Fitting an antibody Fv to a helix-turn-helix regulator from Adlercreutzia

The chemical problem at this site is that charged and greasy side chains sit side by side. The target, a helix-turn-helix transcriptional regulator from an unclassified Adlercreutzia, presents a mostly helical surface that mixes arginine and lysine with phenylalanines and small polar residues. A binder has to cover that surface while making up for the water it strips from the polar groups.

The target sequence is: MEERRLIGSRIAFARKAAQLNQAELGREIGVSGQTISNWETARYVPSASDVVALSKTLHCSSDFLLGLSDSFTFTQRNRSSHLR

The starting Fv is: VH: EVQLVQSGAEVKKPGSSVKVSCKASGYTFTEYFMHWVRQAPGQGLEWIGYIFPLVGFPKYAQKFQGRVTLTSDKSTSTAYMELSSLRSEDTAVYYCAREKMGLEALDVWGQGTTVTVSS VL: DIQMTQSPSSLSASVGDRVTITCRASEHIDNYLSWYQQKPGKVPKLLIYNADSLAEGVPSRFSGSGSGTDFTLTISSLQPEDVATYYCQHTYNLPYTFGQGTRLEIK

Predicted starting complex, target first:
């Protein structure tokens, strides 16, 4: 319950830090802008694969997105190379 | 009840700085963006910037870049806006406003802080 | 920066009238638009978000429509308490600019 709000707020922050609106982020990861909105408003929880896509697209650790760390840092090289 | 309570009115001279506080209550301060908006006498609303209190990471309208600093203190649930090198055209009511989670819409507003810049 | 142009700048209408206020963006902003009401001497209040979604506690006589560049706020039957200045704001990208406002008065 509180985890959903926390995850949603961190997705919104990481998205804004990347200077994307919800439609643009949805385009990058293959979901609708409404799906992004549903995650950020805590209506739904993203799946594990969605968190992976968010982490890679936003260059942001999954630990931050999931609330396991409060440290915001970009992770770029290792995650991109694993997915190619 | 969700509330944003701002610091009192300020009268400043040109060239000085002002720091306005905005104390949040009734919600989890670190989960919501805080925006700052101003309104000059008889004029419309002007967006200044926002900050995410959990991390900081402020963003500003280019017009204010270099003169405005947004900060927050998680331990007191208080956001701050500092504006430096004040000019007479900075005379306005300054509002803090909470962004509704995930919607970029400002659903709760502070009462406003009047800043008057005069020589 | 995306400019938001409201029209008219001011208007007077009678109680019971249907009132329409428009907001035009200088660039395509999808539906990332909000409407605010500011009554005289009061702080702004959110009316509409995402172009057409009514904020909590807002009377159903208010509605929003549009997407892209042209947006409309409609009051289906004007009430005396609707005397205010109305602002649109986009949130498509930074900066989140407001329209210049539309002042609404009762005849």
């Amino acid at each position: 319950m509180e985890e959903r709000r926390l995850i949603g707020s961190r997705i919104a922050f990481a998205r804004k830090a990347a200077q994307l609106n919800q439609a643009e982020l949805g385009r990058e990861i293959g979901v609708s802008g409404q799906t992004i909105s549903n995650w950020e408003t805590a209506r739904y929880v993203p799946s594990a694969s969605d968190v992976v896509a968010l982490s890679k697209t936003l260059h942001c650790s999954s630990d931050f997105l999931l609330g396991l760390s409060d440290s915001f840092t970009f992770t770029q090289r290792n995650r991109s190379s694993h997915l190619r | 009840e969700v509330q944003l309570v701002q610091s009192g009115a300020e009268v400043k001279k040109p060239g000085s700085s002002v720091k306005v506080s905005c104390k949040a209550s009734g919600y989890t301060f670190t989960e919501y963006f805080m925006h700052w908006v101003r309104q000059a006498p008889g004029q419309g609303l002007e967006w200044i910037g926002y900050i995410f209190p959990l991390v900081g990471f402020p963003k500003y309208a280019q017009k204010f870049q270099g003169r405005v600093t947004l900060t927050s203190d998680k331990s007191t649930s208080t956001a701050y806006m500092e504006l430096s090198s004040l000019r007479s055209e900075d005379t306005a009511v300054y509002y803090c406003a909470r962004e509704k989670m995930g919607l970029e819409a400002l659903d709760v507003w502070g009462q406003g802080t009047t800043v008057t810049v005069s020589s | 920066d995306i400019q938001m142009t409201q029209s008219p700048s001011s208007l007077s209408a009678s109680v019971g009238d249907r009132v329409t206020i428009t907001c035009r963006a200088s660039e395509h902003i999808d539906n990332y638009l909000s409407w605010y009401q500011q009554k005289p001497g009061k702080v702004p209040k959110l009316l509409i978000y995402n172009a057409d979604s009514l904020a909590e506690g807002v009377p159903s006589r208010f509605s929003g429509s549009g997407s892209g560049t042209d947006f409309t706020l409609t009051i289906s039957s004007l009430q005396p308490e609707d005397v205010a200045t109305y602002y649109c704001q986009h949130t498509y990208n930074l900066p989140y600019t407001f329209g210049q406002g539309t002042r609404l008065e009762i005849k």

HC and LC denote the binder's heavy and light chains, each numbered sequentially rather than by an antibody scheme. However plausible they look, all the structures and binding outcomes here are computed, not measured.

In the starting model, HC F33 in CDR-H1 and HC F52, V55 and F57 in CDR-H2 gather around target F13. From CDR-H3, HC E99 forms a salt bridge with target K16, and HC E104 pairs with target R15 and K16. HC E31 and M101 meet target R5 earlier in the same helix, while LC Y32 lies against target N21 and A23.

Trial 1 is HC L54Q + V55Y, and we'd expect this variant to bind far more weakly than the starting design. In CDR-H2, the leucine only grazes target R10, F64 and D70, whereas the valine nestles against target F13, F64 and F72. The variant has no reliable bound model. Tyrosine may be too large for the valine's place among those rings, but its effect can't be separated from the glutamine's.

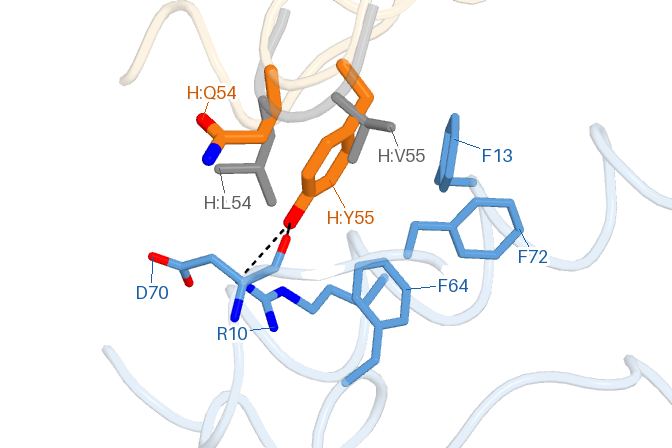
HC L54Q + V55Y near target R10, F13, F64, D70 and F72, with old side chains in gray, new ones in orange and target residues in blue. In every panel, a dashed line is a polar contact in that particular model; a bond that most other predictions lack is treated as absent in the text.

Trial 2 is HC E31M, and predicted binding goes up. This CDR-H1 position trades a salt bridge with target R5 for packing along target R5, L6 and S9, plus a backbone hydrogen bond to S9. Nearby, HC L54 settles against target R10 and D70, while HC F52 loses touch with target S9. An exposed salt bridge often earns little because water already serves both charges well, so a flexible nonpolar chain lying along the helix plausibly offers more. The mutation is carried forward in the best design so far.

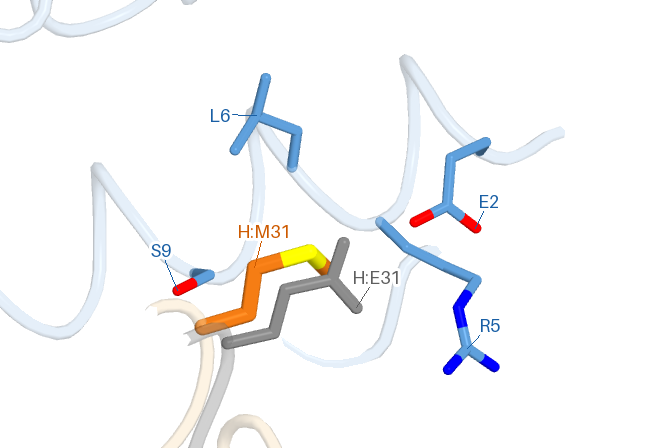
HC E31M beside target E2, R5, L6 and S9.

In trial 3, HC F33W is predicted to be detrimental to binding. The tryptophan rests on target F13 and K16, just as the phenylalanine does, so the contacts don't explain the loss. The larger ring may simply fit this space less comfortably. HC F33 stays.

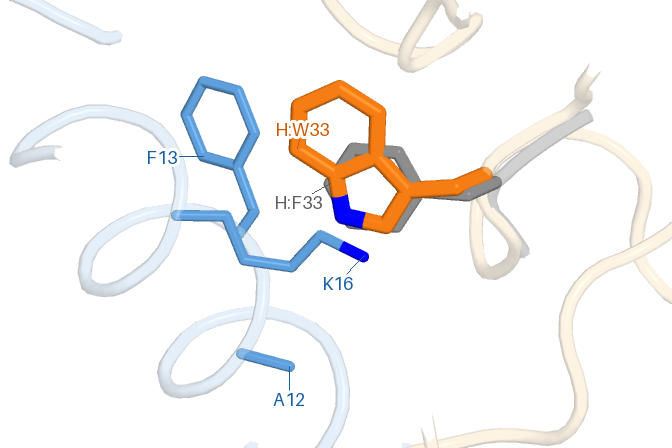
HC F33W with target A12, F13 and K16.

Trial 4 tries HC F33M, and the computed verdict is strongly unfavorable against the best design so far. With the ring that lay on target F13 and K16 gone, the Fv can't be placed with confidence. Methionine is hydrophobic too, which suggests that the flat, rigid shape of phenylalanine matters here.

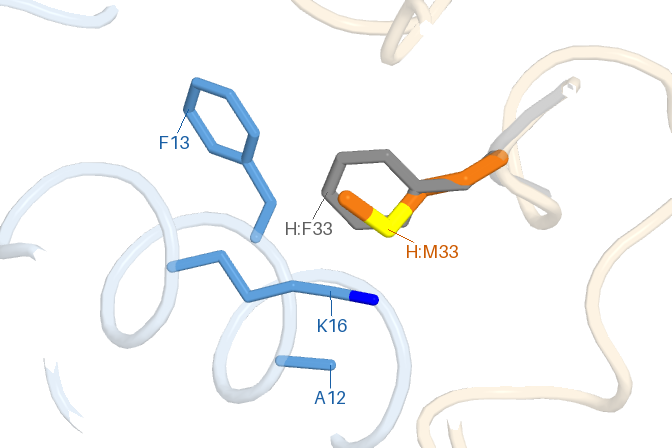
HC F33M laid onto the earlier design's pose, by target A12, F13 and K16.

Trial 5, HC M101Y + LC Y92T, seems in the model to strongly disfavor complex formation relative to the best design so far. The CDR-H3 methionine touches target R5 and S9, and tyrosine extends that to target G8, E40 and T41. In CDR-L3, LC Y92 has a backbone hydrogen bond to target N21, which the threonine only brushes. LC Y32 also picks up target Q22. Either mutation could be responsible, but a wider footprint clearly doesn't guarantee a better prediction.

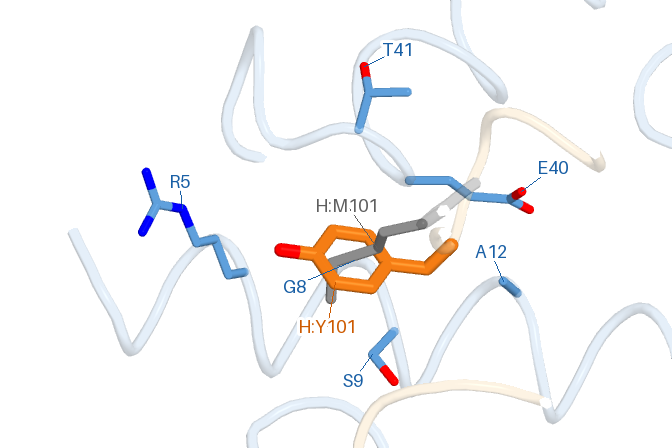
HC M101Y among target R5, G8, S9, A12, E40 and T41.

For trial 6, HC P58T + M101Q, we'd expect stronger binding than for the best design so far. HC position 58, in CDR-H2, makes no lasting target contact as either residue. At HC 101, glutamine keeps the packing on target S9 and replaces packing on target R5 with hydrogen bonds to the backbone of target R5 and E40. An amide with about methionine's reach suits exposed main-chain groups, making it the likelier contributor, though neither mutation is tested alone. Both are carried forward with HC E31M.

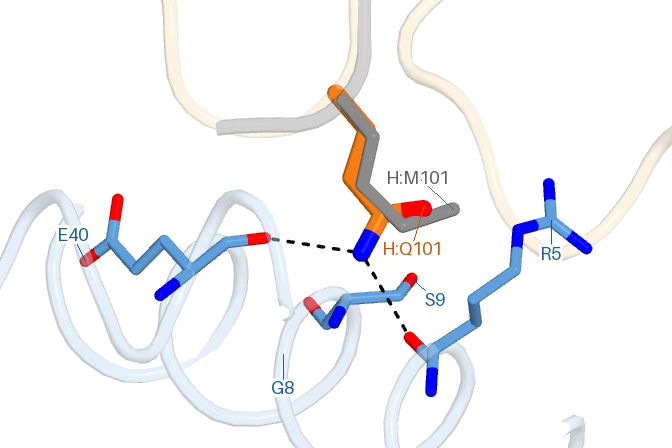
HC M101Q with target R5, G8, S9 and E40.

Trial 7 combines HC F57I + LC Y32Q, and modelled binding drops sharply. Beforehand, HC F57 covers target F13, A17 and F74, while LC Y32, in CDR-L1, lies on target N21 and A23 and hydrogen bonds to the latter's backbone. No trustworthy pose emerges afterward. Removing aromatic rings from separate parts of the interface may cost too much support, though the share of each is unknown.

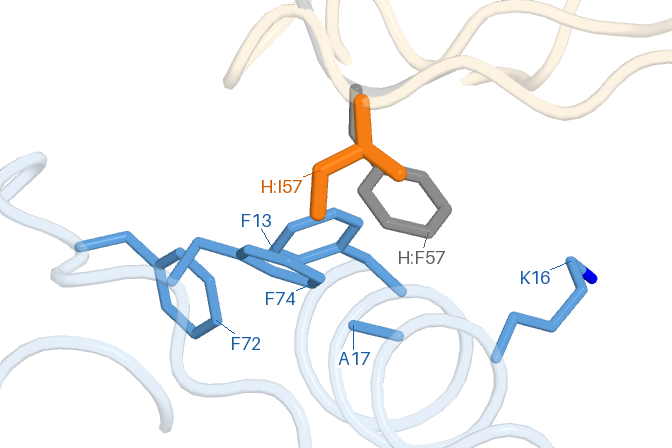
HC F57I laid onto the earlier design's pose, near target F13, K16, A17, F72 and F74.

As far as predicted binding goes, trial 8, HC M31Y, is about neutral. Tyrosine preserves methionine's packing on target R5, L6 and S9 and the backbone hydrogen bond to S9. It adds packing and a hydrogen bond with target E2, while HC L54 comes away from target R10. The gains and the loss may cancel, and either side chain appears able to cover this stretch of helix. The design keeps HC M31.

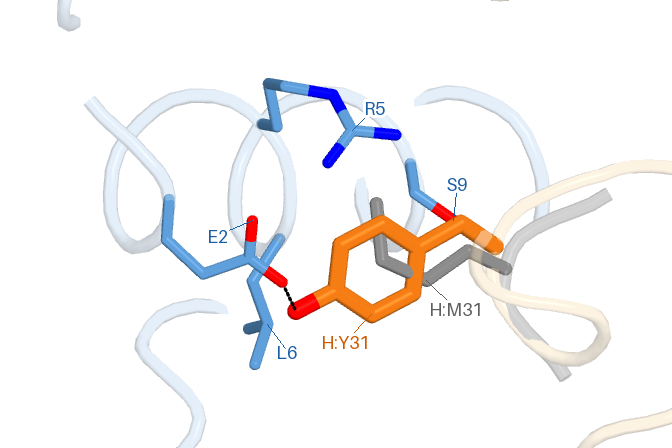
HC M31Y beside target E2, R5, L6 and S9.

Looking at trial 9, HC Y50Q + E104D, the predicted verdict is unfavorable. HC Y50, in CDR-H2, leans on target K16, which glutamine hardly reaches. HC E104 bridges target R15 and K16 and also packs against the lysine, whereas aspartate retains only the K16 salt bridge. Aspartate has the same charge but is a methylene shorter, so reach probably matters, although the lost tyrosine packing could contribute as well.

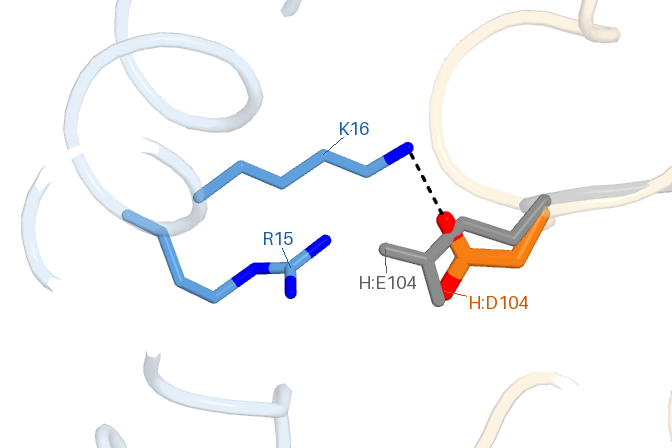
HC E104D with target R15 and K16.

Trial 10, LC Y32N + Y92S, is computed to disfavor the complex relative to the best design so far. Asparagine keeps none of the hold that LC Y32 has on target N21 and A23, and at LC 92 the backbone hydrogen bond to target N21 fades to a glancing contact. HC Q101 also shifts its packing from target S9 to R5. The smaller residues probably leave the light chain's edge of the interface poorly supported.

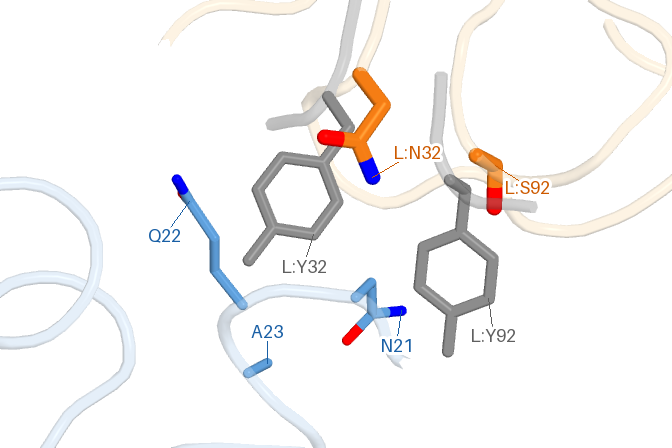
LC Y32N + Y92S near target N21, Q22 and A23.

Trial 11 is LC N93D, for which we'd expect weaker binding than for the best design so far. Neither residue at this CDR-L3 position touches the target consistently, so the contacts offer no explanation. The added negative charge might alter the loop or its electrostatic surroundings, but that is a guess.

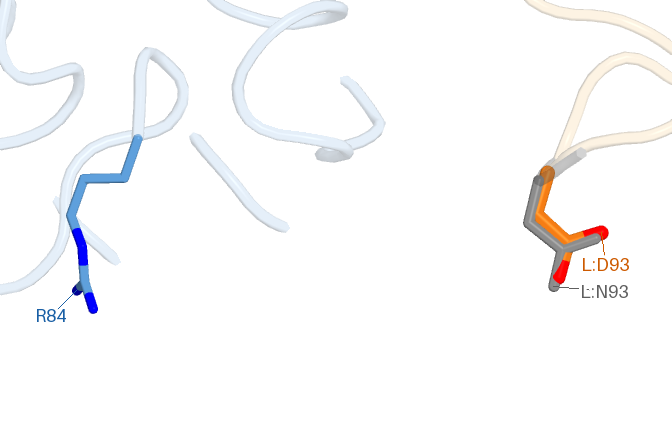
LC N93D with target R84.

With HC E99Y in trial 12, predicted binding falls a long way. The glutamate forms a salt bridge with target K16, and the tyrosine variant yields no dependable complex. The likely trouble is that a bulky neutral ring removes a countercharge from a lysine already closely surrounded by the binder.

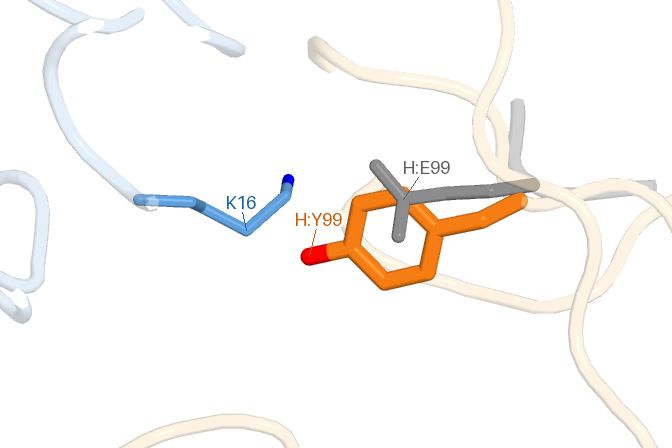
HC E99Y laid onto the earlier design's pose, next to target K16.

Trial 13, HC M31N + LC Y32Q, is highly detrimental to modelled binding. Asparagine keeps the backbone hydrogen bond to target S9 but gives up methionine's packing on target R5, L6 and S9. The glutamine makes no steady contact where tyrosine held target N21 and A23. Elsewhere, HC Y32 loses a hydrogen bond to target R5, while HC V55 gains packing on target F74 and HC Q101 on target R5. Both amides offer less nonpolar surface than the residues they replace, which plausibly accounts for the combined loss.

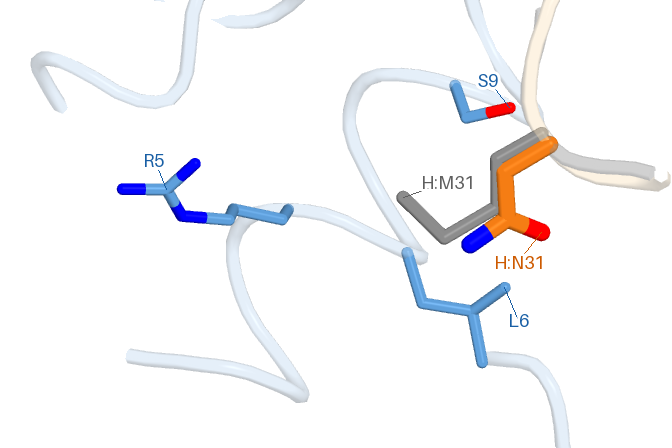
HC M31N beside target R5, L6 and S9.

For trial 14, HC F52L + V55W, the computed verdict is strongly unfavorable. Both original CDR-H2 residues press against target F13, and the variant has no convincing bound arrangement. As in trial 1, a large aromatic at HC 55 accompanies a large drop. That suggests crowding, but each time a second mutation clouds the reading.

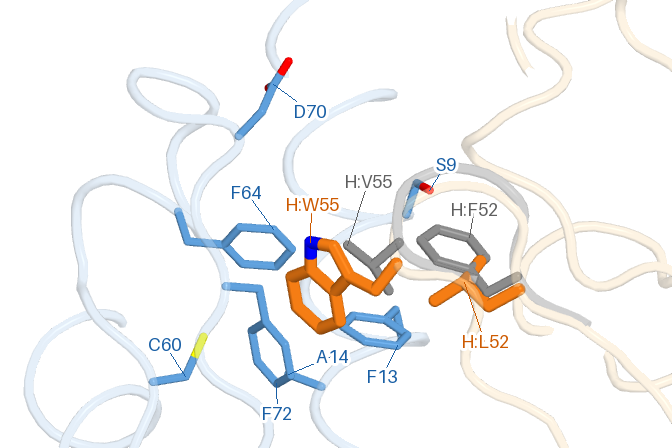
HC F52L + V55W laid onto the earlier design's pose, with target residues including F13, F64 and F72.

Trial 15, HC F33L, is predicted to disfavor complex formation heavily compared with the best design so far. Leucine loses the packing on target F13 and only skims target K16. The effect spreads: HC Y50 leaves target K16, HC M31 loses its backbone hydrogen bond to target S9, and LC Y32 no longer packs on target A23. Since tryptophan and methionine also fall short, I'd infer that this position needs an aromatic ring, preferably of phenylalanine's size.

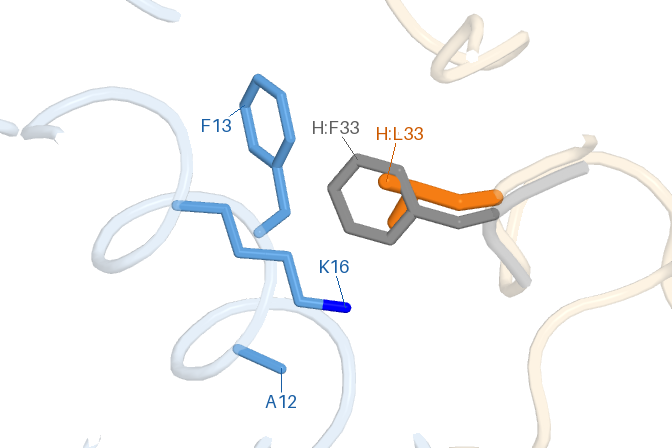
HC F33L with target A12, F13 and K16.

Trial 16 is LC N31K, and we'd expect binding on par with the best design so far. This CDR-L1 position has no persistent target contact before or after, so the new charge presumably stays in solvent. The mutation is not carried forward.

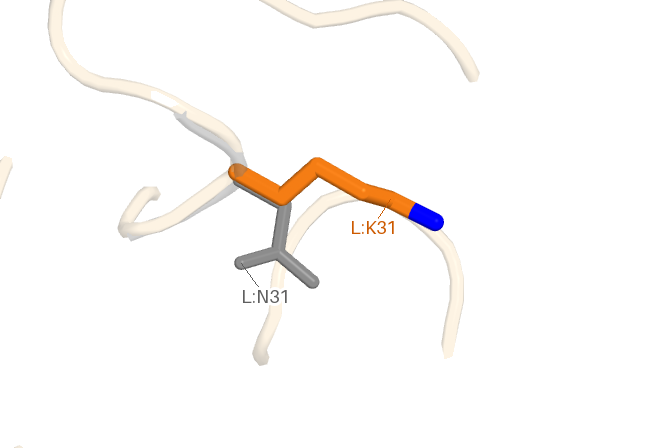
LC N31K, with no target residue close enough to be drawn.

In trial 17, LC Y32H, computed binding goes down. Histidine merely brushes target Q22, in place of tyrosine's packing on target N21 and A23 and its hydrogen bond to the A23 backbone. LC Y92 also loses its backbone hydrogen bond to target N21. Here the LC 32 change stands alone, and it suggests that a smaller polar ring can't match tyrosine's surface and reach, in line with the asparagine and glutamine variants.

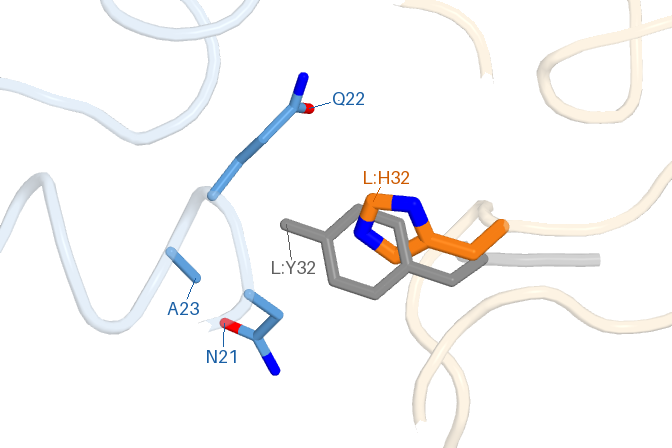
LC Y32H near target N21, Q22 and A23.

Trial 18, HC F52W + L103H, is expected to be detrimental to binding. Tryptophan keeps the contact with target F13 and adds target R10 and F64, while the CDR-H3 histidine sits on target T41 as leucine does. However, HC M31 loses its packing on target L6 and S9, and HC L54 on target R10. The bigger ring may gain ground at its neighbors' expense, though the more polar histidine could carry its own cost.

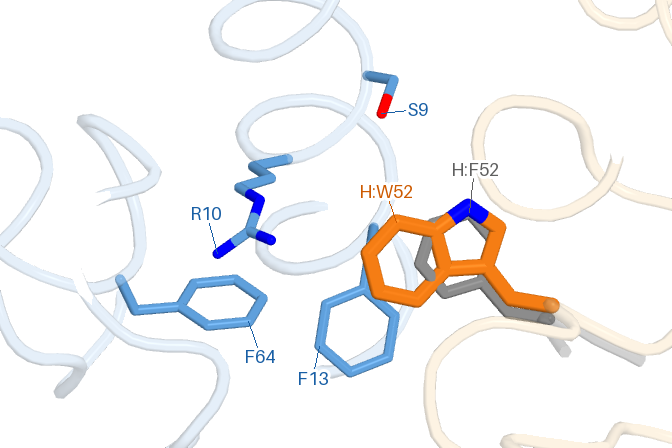
HC F52W among target S9, R10, F13 and F64.

The best design overall comes from trial 6 and carries HC E31M + P58T + M101Q. It is predicted to bind far better than the start, and its interface is modelled with confidence.

Its sequence is: VH: EVQLVQSGAEVKKPGSSVKVSCKASGYTFTMYFMHWVRQAPGQGLEWIGYIFPLVGFTKYAQKFQGRVTLTSDKSTSTAYMELSSLRSEDTAVYYCAREKQGLEALDVWGQGTTVTVSS VL: DIQMTQSPSSLSASVGDRVTITCRASEHIDNYLSWYQQKPGKVPKLLIYNADSLAEGVPSRFSGSGSGTDFTLTISSLQPEDVATYYCQHTYNLPYTFGQGTRLEIK

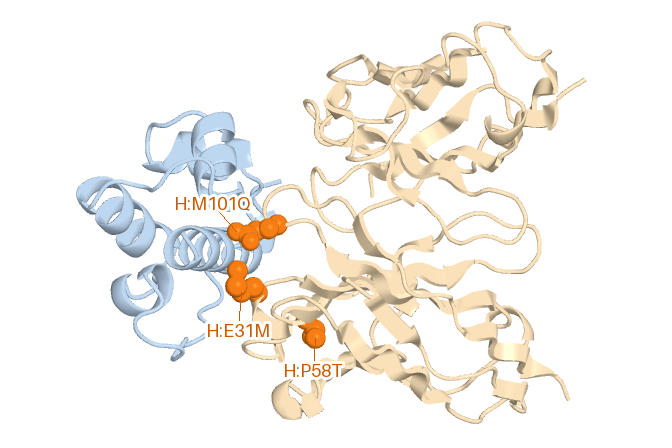
The whole final complex, with the target in pale blue, the binder in pale orange and the side chains of HC E31M + P58T + M101Q as orange spheres.

What the predictions favor against this target is a closely fitted core around target F13 and K16. That means phenylalanine at HC 33, touching both, and glutamate at HC 99, pairing with the lysine. Paired mutations also support keeping glutamate at HC 104, long enough to reach target R15 as well, along with the aromatics HC Y50, F52 and F57 and the compact HC V55.

Around that core, the models prefer a side chain with ample packing surface at HC 31, methionine or tyrosine, lying along target R5, L6 and S9. They favor glutamine at HC 101, where it hydrogen bonds to target backbone, at least in the company of HC T58. On the light chain they want tyrosine at LC 32, against target N21 and A23. They argue against trimming the interface aromatics, enlarging the residues around target F13, removing or shortening the acids facing target K16, and putting aspartate at LC 93.